Engineer: A binder has to displace water from a surface that mixes oily and polar groups, and repay that cost with well-fitted contacts. Our target is a polyketide cyclase from Mycobacteriaceae, and the binder is a 73-residue miniprotein.

The target sequence: MAKARRSFEGSTRSSASAPQVWDVWTDPPRWPGGIIESASIDREFGVGARITVKGKGGPATASTVTEVESPRLWTGTSSFPGLSMRFEHQIDPVPDGTILTERVIMAGPLAGVAAMFIGPRLATAFESSTARIAEIAERP

The starting binder: GDFDDDFGHLSPKAVRFAAKLMAALGRGDKKAFDRAFSDFRRSSKNSDNDDDSRFARSIERAEAPLVFAYLNQ

Co-folded model of the target and the binder:
Amino acid sequence: MAKARRSFEGSTRSSASAPQVWDVWTDPPRWPGGIIESASIDREFGVGARITVKGKGGPATASTVTEVESPRLWTGTSSFPGLSMRFEHQIDPVPDGTILTERVIMAGPLAGVAAMFIGPRLATAFESSTARIAEIAERP
Amino acid sequence: GDFDDDFGHLSPKAVRFAAKLMAALGRGDKKAFDRAFSDFRRSSKNSDNDDDSRFARSIERAEAPLVFAYLNQ
Repeated sequence: MAKARRSFEGSTRSSASAPQVWDVWTDPPRWPGGIIESASIDREFGVGARITVKGKGGPATASTVTEVESPRLWTGTSSFPGLSMRFEHQIDPVPDGTILTERVIMAGPLAGVAAMFIGPRLATAFESSTARIAEIAERP
Repeated sequence: GDFDDDFGHLSPKAVRFAAKLMAALGRGDKKAFDRAFSDFRRSSKNSDNDDDSRFARSIERAEAPLVFAYLNQ
């Protein structure tokens, strides 16, 4: 009857401005800290750039930047056979800062399975990742 | 990319193994993930099903664990 949830998100409110958040969120080498061991990008940030992130205790992962609307939104896309995942990075101005939202949108024949087993944990993880970006962006 | 064009249909076996991979991801269980990944690849090599063989080869080429870094935070 009702469609299963295929989109998951987490967000953080920050005192940083949209340009300040944008400068951090589009600069992977600035992300390491906490459980992110390393982050890199293979060219200047823009559509087609490939971002690789390695978390503590896990393998390196990669995604391709597929959409950029500065300073409001960019999307990284990653795929697994039978599953595509679009990771949206959204910045909304509010009176005394911004709200950072990270969201995954899952598609493909395995989207329902992925949503069931990993979606809720991604929503929790996005609260942490947006908080990390906000923390960096708020530095003097 | 070409992801959806290549795999619009998956066999029940491929779906079951993918569910095992994703369950391991959901628990943050790297050992179970690696075992399920390896078992799925081995099972697919032993199959006469061309679609399962293509799926297995795609997994070998894929950067499958994007979400793994998020789940191990």

Analyst: Structures and outcomes here are all computed, not measured in experiments. Each variant is built on the best design so far, the reference, and compared with it. Mutations are always in the binder.

Engineer: What about Phe7→Leu, Phe68→Gln, Leu71→Tyr and Asn72→Val together?

Analyst: The start has no reliable docking position, so the old residues have no assignable contacts. This variant ranks worse. Its placement is also uncertain, leaving the drop unexplained.

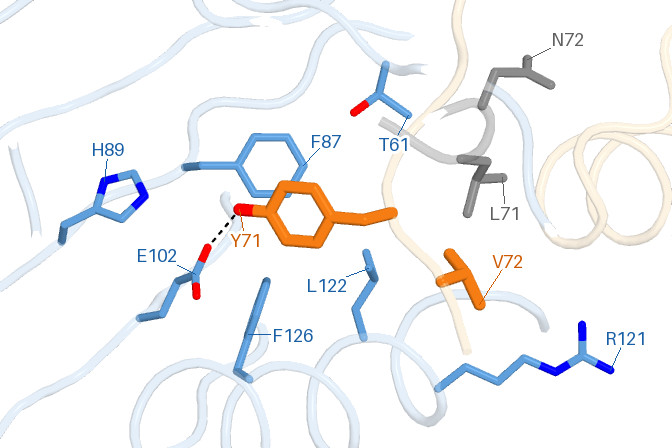
Leu71→Tyr and Asn72→Val, superposed near target Phe87, Arg121 and Leu122, with old side chains gray, new ones orange and target residues blue. Only one of the repeated predictions is pictured each time, with dashes for its possible hydrogen bonds; the text counts only contacts that most of the models share.

Engineer: And Arg27→Glu, Ala62→Arg, Val67→Ala and Phe68→Trp?

Analyst: Again the originals have no known partners. Predicted binding is reduced, and there is still no trustworthy pose to interpret.

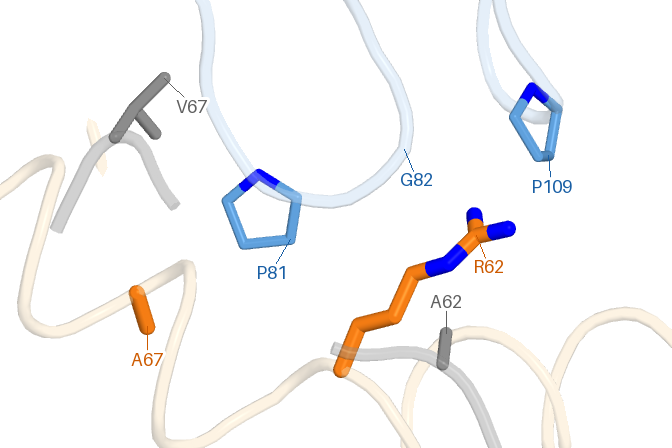
Val67→Ala and Ala62→Arg, superposed, with target Pro81, Gly82 and Pro109.

Engineer: How about Gly1→Ser, Phe3→Ala, Met22→Phe and Gly26→Ala, from the same unplaced start?

Analyst: That is a far better predicted binder, and becomes the reference. In the first helix, Phe22 nestles among target Phe80, Leu83, Leu110, Val113, Ala114, Phe117 and Ile118, while the Ala26 backbone hydrogen-bonds to target Arg121. Ser1 and Ala3 make no lasting contact. An aromatic ring plausibly suits that oily patch, but the four mutations share the credit.

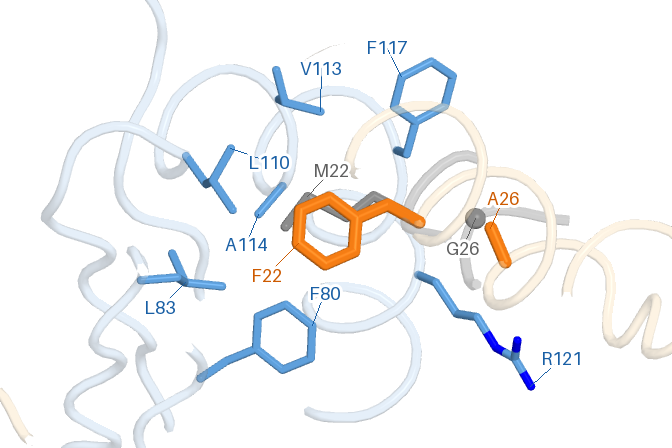
Met22→Phe and Gly26→Ala with target Phe80, Leu110, Phe117 and Arg121.

Engineer: What does Ala26→Gly do alone, given that backbone bond to target Arg121?

Analyst: It is predicted to impair binding. The bond survives, so alanine's advantage may lie in steadying the helix, where glycine is more flexible.

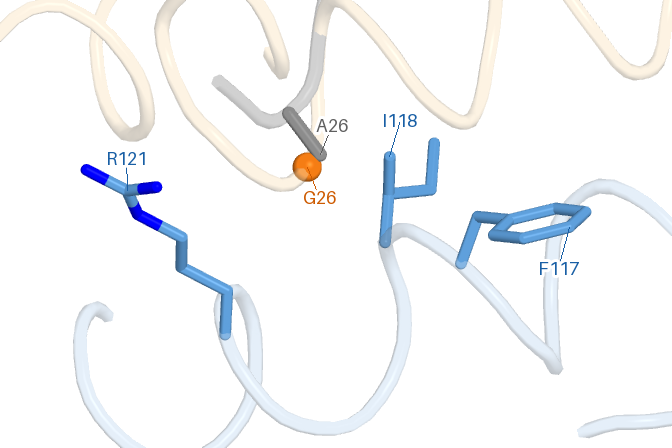
Ala26→Gly beside target Phe117, Ile118 and Arg121.

Engineer: What about Asn72→Pro, near the binder's end?

Analyst: Asn72 has no persistent partner. With proline, predicted binding is improved, and this is the new reference. The ring rests against target Arg121 and may also stiffen the tail.

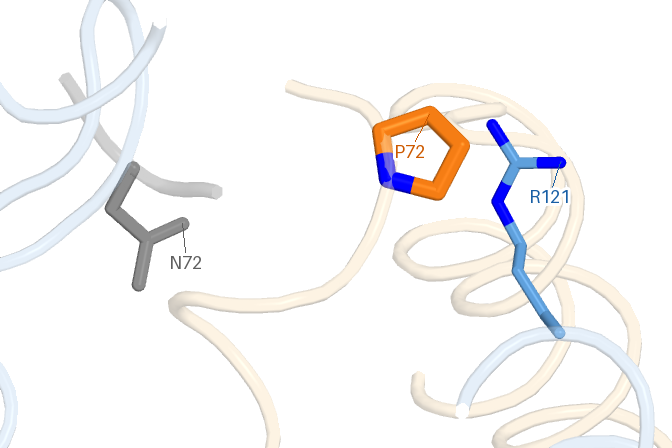
Asn72→Pro, superposed, beside target Arg121.

Engineer: And Ala69→Gln, in the fourth helix?

Analyst: Ala69 grazes target Ile35, Val53 and Thr61. The variant ranks far worse. Glutamine brushes only Thr61, binder Leu66 leaves target Val53, and binder Ala64 loses both its packing on Thr61 and its backbone bond to target Ala62. The longer, polar side chain probably displaces this segment.

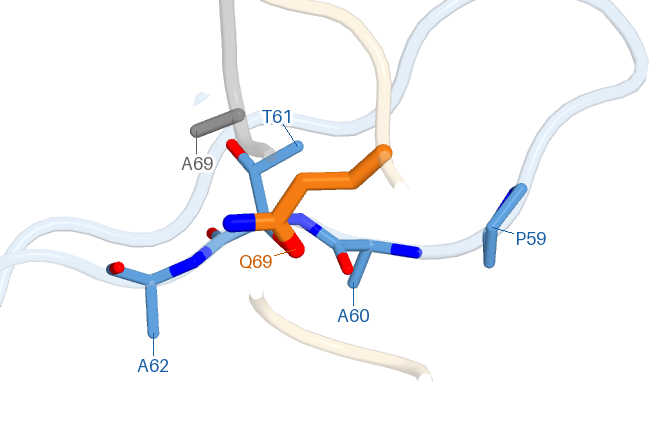
Ala69→Gln, superposed, near target Pro59, Ala60, Thr61 and Ala62.

Engineer: What happens with Tyr70→Phe?

Analyst: Tyr70 lies against target Phe87, Glu102, Leu122, Ala125 and Phe126, and hydrogen-bonds to Glu102. Removing its hydroxyl gives a poorer predicted binder. Only the Ala125 contact remains, and binder Phe68 and Leu71 lose target Phe80 and Ile118, respectively. The hydrogen bond likely positions the ring and its neighbours.

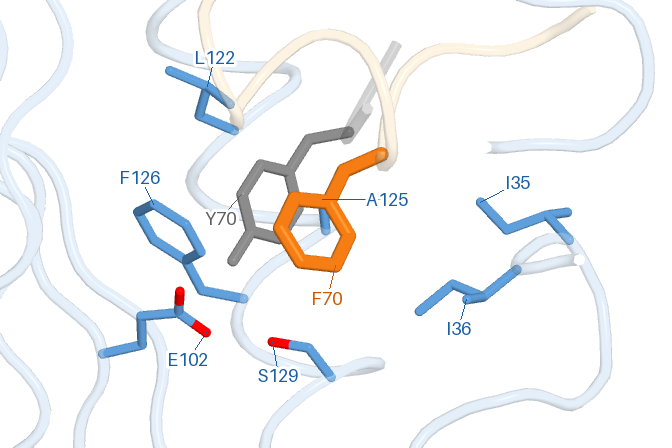
Tyr70→Phe with target Glu102, Leu122, Ala125 and Phe126.

Engineer: And Val15→Arg, in the first helix?

Analyst: Val15 just reaches target Val113. Predicted binding is essentially unchanged, so valine stays. Arginine hydrogen-bonds to the backbone of target Pro109, perhaps gaining little over water's hydrogen bonds.

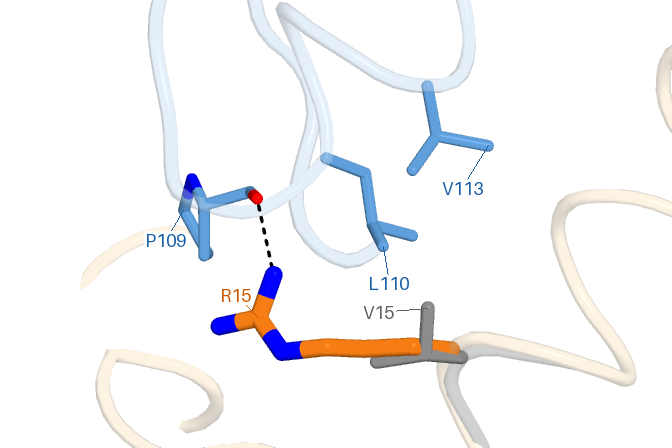
Val15→Arg near target Pro109, Leu110 and Val113.

Engineer: Take Gly8→Phe, Phe22→Arg, Leu66→Phe and Val67→Trp together.

Analyst: Gly8 skims target Pro109, and Phe22 fills its oily patch. Leu66 touches target Val53, Ser63 and Phe87, with backbone bonds to target Ala62 and Ser78. Val67 meets target Met85, Phe87 and Leu122. Predicted binding is greatly reduced, and no reliable pose remains. Buried charge or crowding could be responsible, but the effects cannot be separated.

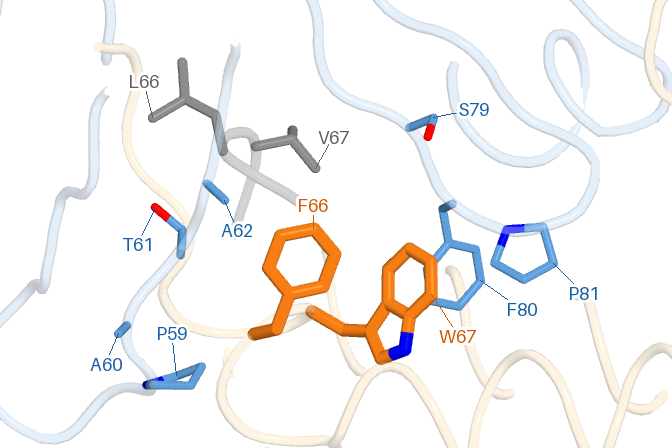
Leu66→Phe and Val67→Trp, overlaid on the reference pose near target Thr61, Ala62 and Phe80.

Engineer: What of Phe22→Met, Ser58→Phe, Leu66→Met and Leu71→Tyr?

Analyst: Phe22 and Leu66 sit as just described, Ser58 touches target Pro81, and Leu71 meets target Ile118 and Arg121. The set ranks far worse, with no dependable placement. All four remain able to make oily contacts, so shape probably matters too, though no single mutation can be blamed.

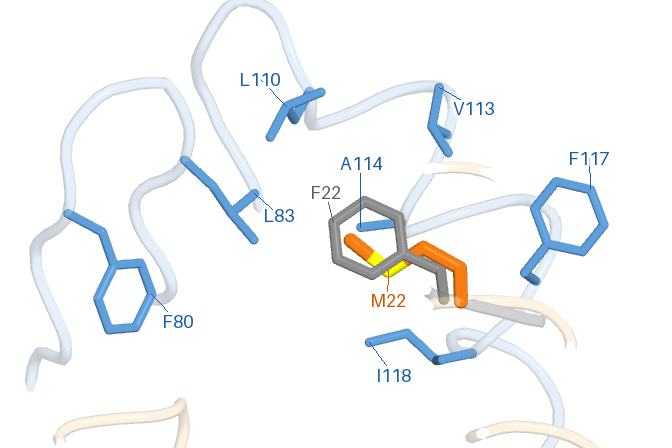
Phe22→Met among target Phe80, Leu83, Leu110 and Phe117.

Engineer: Consider Ala3→Ile, Ala26→Leu, Pro65→Phe and Gln73→Glu.

Analyst: Ala3 has no steady partner, Ala26 bonds to target Arg121, Pro65 lies on target Phe80 and Met85, and Gln73 runs along target Lys56, Gly57 and Gly58. The combination is a much poorer predicted binder and cannot be placed with confidence. Added bulk at 26 or 65 is one possible cause.

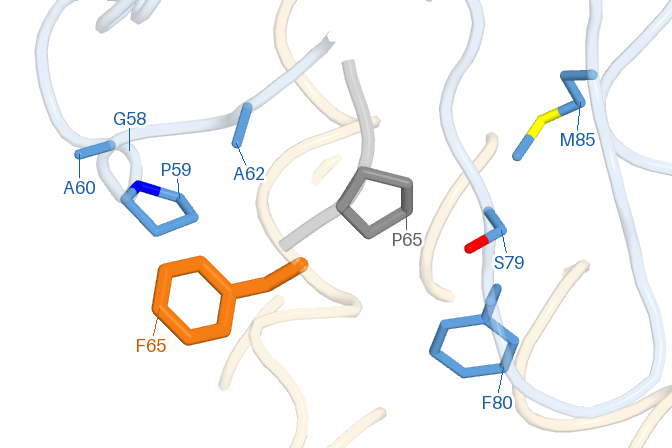
Pro65→Phe, overlaid on the reference pose near target Pro59, Phe80 and Met85.

Engineer: And Ala3→Ser, at that partnerless position?

Analyst: It ranks about the same, and alanine is kept. Serine finds no partner either, which likely explains the indifference.

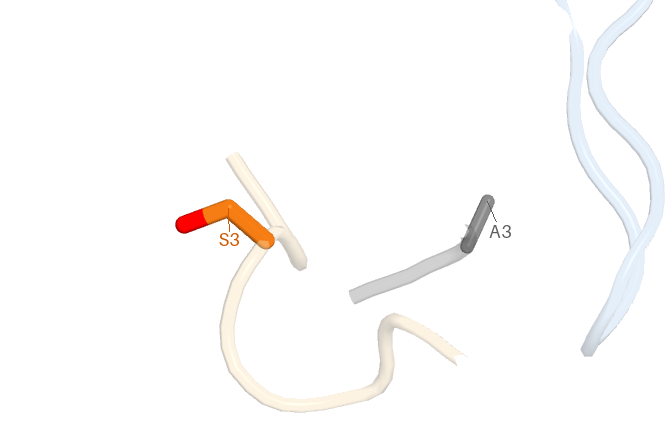
Ala3→Ser, superposed, with no target residue near enough to draw.

Engineer: How does Gly8→Ile fare?

Analyst: This loop glycine only brushes target Pro109. The mutation is predicted to impair binding severely. Isoleucine makes no stable contact, and binder Phe22 loses target Leu110. The loop may need a backbone shape that bulky residues resist.

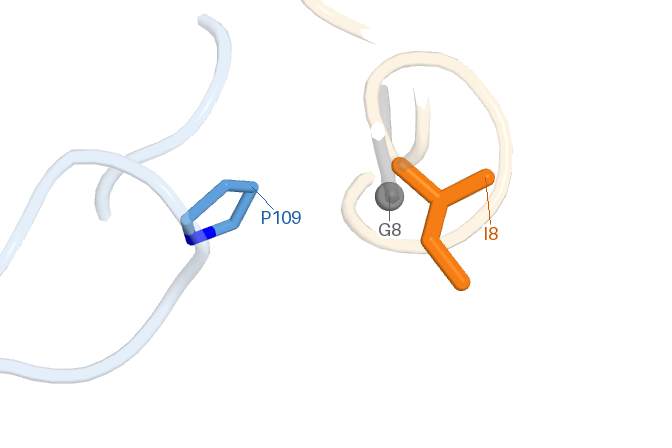
Gly8→Ile beside target Pro109.

Engineer: And Ser58→Ala, in the third helix?

Analyst: Serine sits against target Pro81. Alanine ranks better and joins the reference. The contact is the same, but a small nonpolar group probably suits the proline ring better, and alanine favors helices.

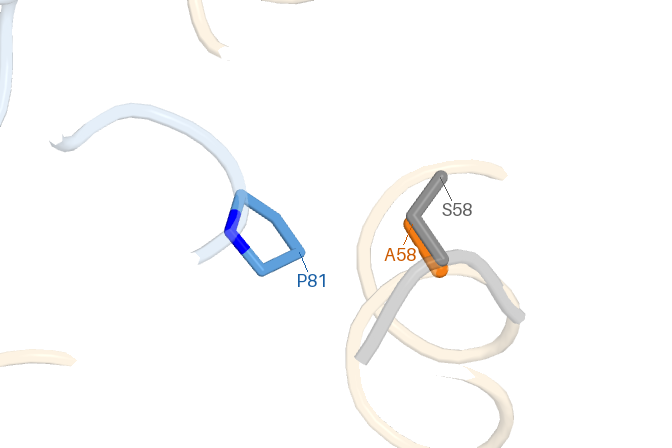
Ser58→Ala against target Pro81.

Engineer: What about Leu10→Pro?

Analyst: Leu10 reaches from a loop to target Pro109 and Leu110. Predicted binding is sharply reduced. Proline keeps only Pro109, and binder Phe22 also loses Leu110. Leucine's reach seems to help hold this oily cluster together.

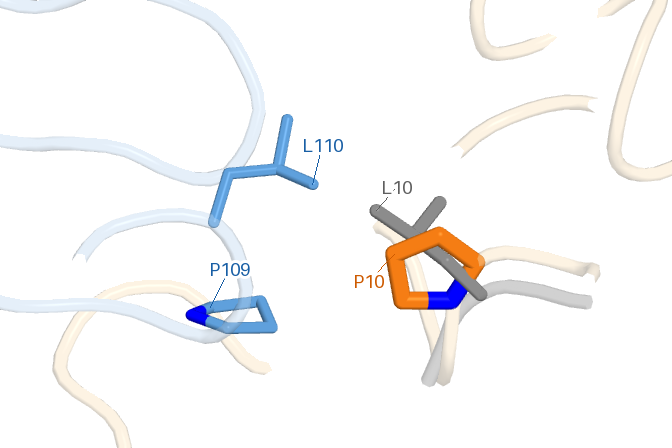
Leu10→Pro with target Pro109 and Leu110.

Engineer: Suppose we combine Phe55→Leu, Ala64→Lys, Pro65→Thr and Gln73→Trp.

Analyst: Phe55 covers target Pro81 and Leu110. Ala64 touches target Pro59 and Thr61 and pairs its backbone with target Ala62. Pro65 sits on target Phe80 and Met85, while Gln73 follows target Lys56 to Gly58, bonding to the Gly58 backbone. The variant ranks far worse. Leu55 retains only Pro81, and the other three make glancing contacts. Binder Glu63 loses its salt bridge to target Arg50, and binder Leu66 loses target Ser63 and Ser78. The whole segment appears to loosen, with no one cause isolated.

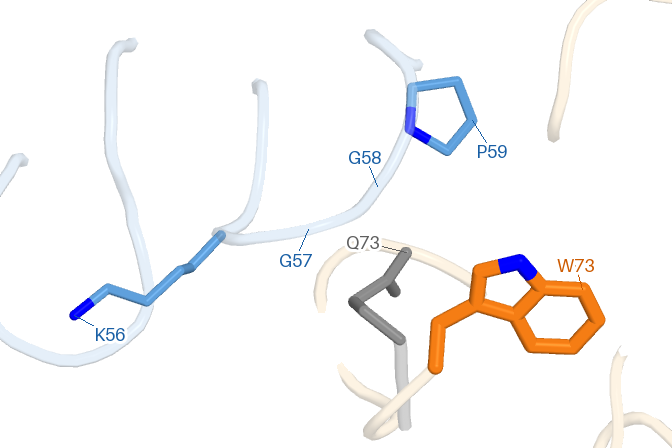
Gln73→Trp beside target Lys56, Gly57, Gly58 and Pro59.

Engineer: What does Ala69→Gln do now that the reference has Ala58?

Analyst: Here Ala69 rests on target Val53. The variant is a poorer predicted binder, by less than before. Glutamine keeps Val53, but binder Ala64 again loses target Thr61, suggesting too little room for it.

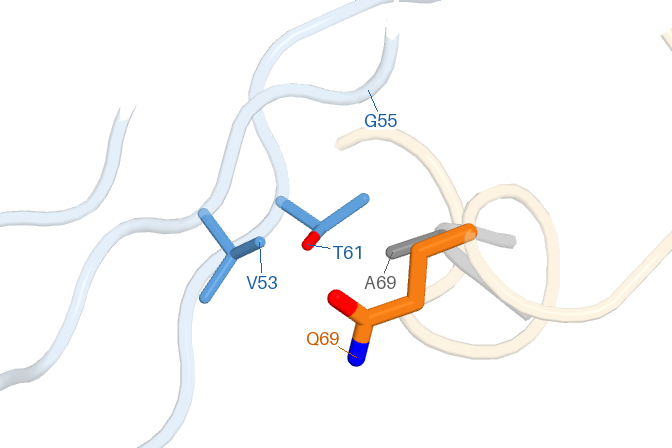
Ala69→Gln near target Val53, Gly55 and Thr61.

Engineer: Which design comes out best overall?

Analyst: The one carrying Gly1→Ser, Phe3→Ala, Met22→Phe, Gly26→Ala, Ser58→Ala and Asn72→Pro. It is a far better predicted binder than the start, with a confidently modelled interface.

Its sequence: SDADDDFGHLSPKAVRFAAKLFAALARGDKKAFDRAFSDFRRSSKNSDNDDDSRFARAIERAEAPLVFAYLPQ

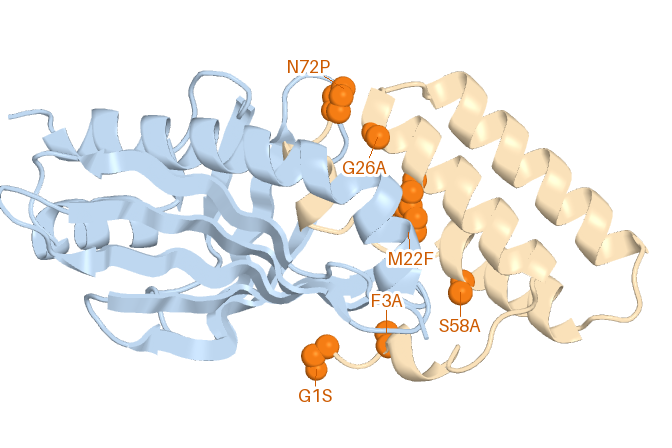
The final complex, with the target pale blue, the binder pale orange and side chains that differ from the start as orange spheres.

Engineer: What does this target want from a binder?

Analyst: The predictions favor two well-fitted hydrophobic clusters. In one, binder Phe22, Leu10 and Phe55 gather around target Leu110. In the other, binder Leu66, Val67 and Tyr70 surround target Phe87, with the tyrosine hydroxyl bonded to target Glu102. Binder Glu63, Ala64, Pro65 and Gln73 add contacts, though none is tested alone.

Single mutations support glycine at binder position 8, leucine at 10, alanine at 26, 58 and 69, tyrosine at 70 and proline at 72. Positions 3 and 15 tolerate the substitutions tried singly. The predictions argue against bulk at 8 or 69, proline at 10, glycine at 26, and stripping the hydroxyl from Tyr70.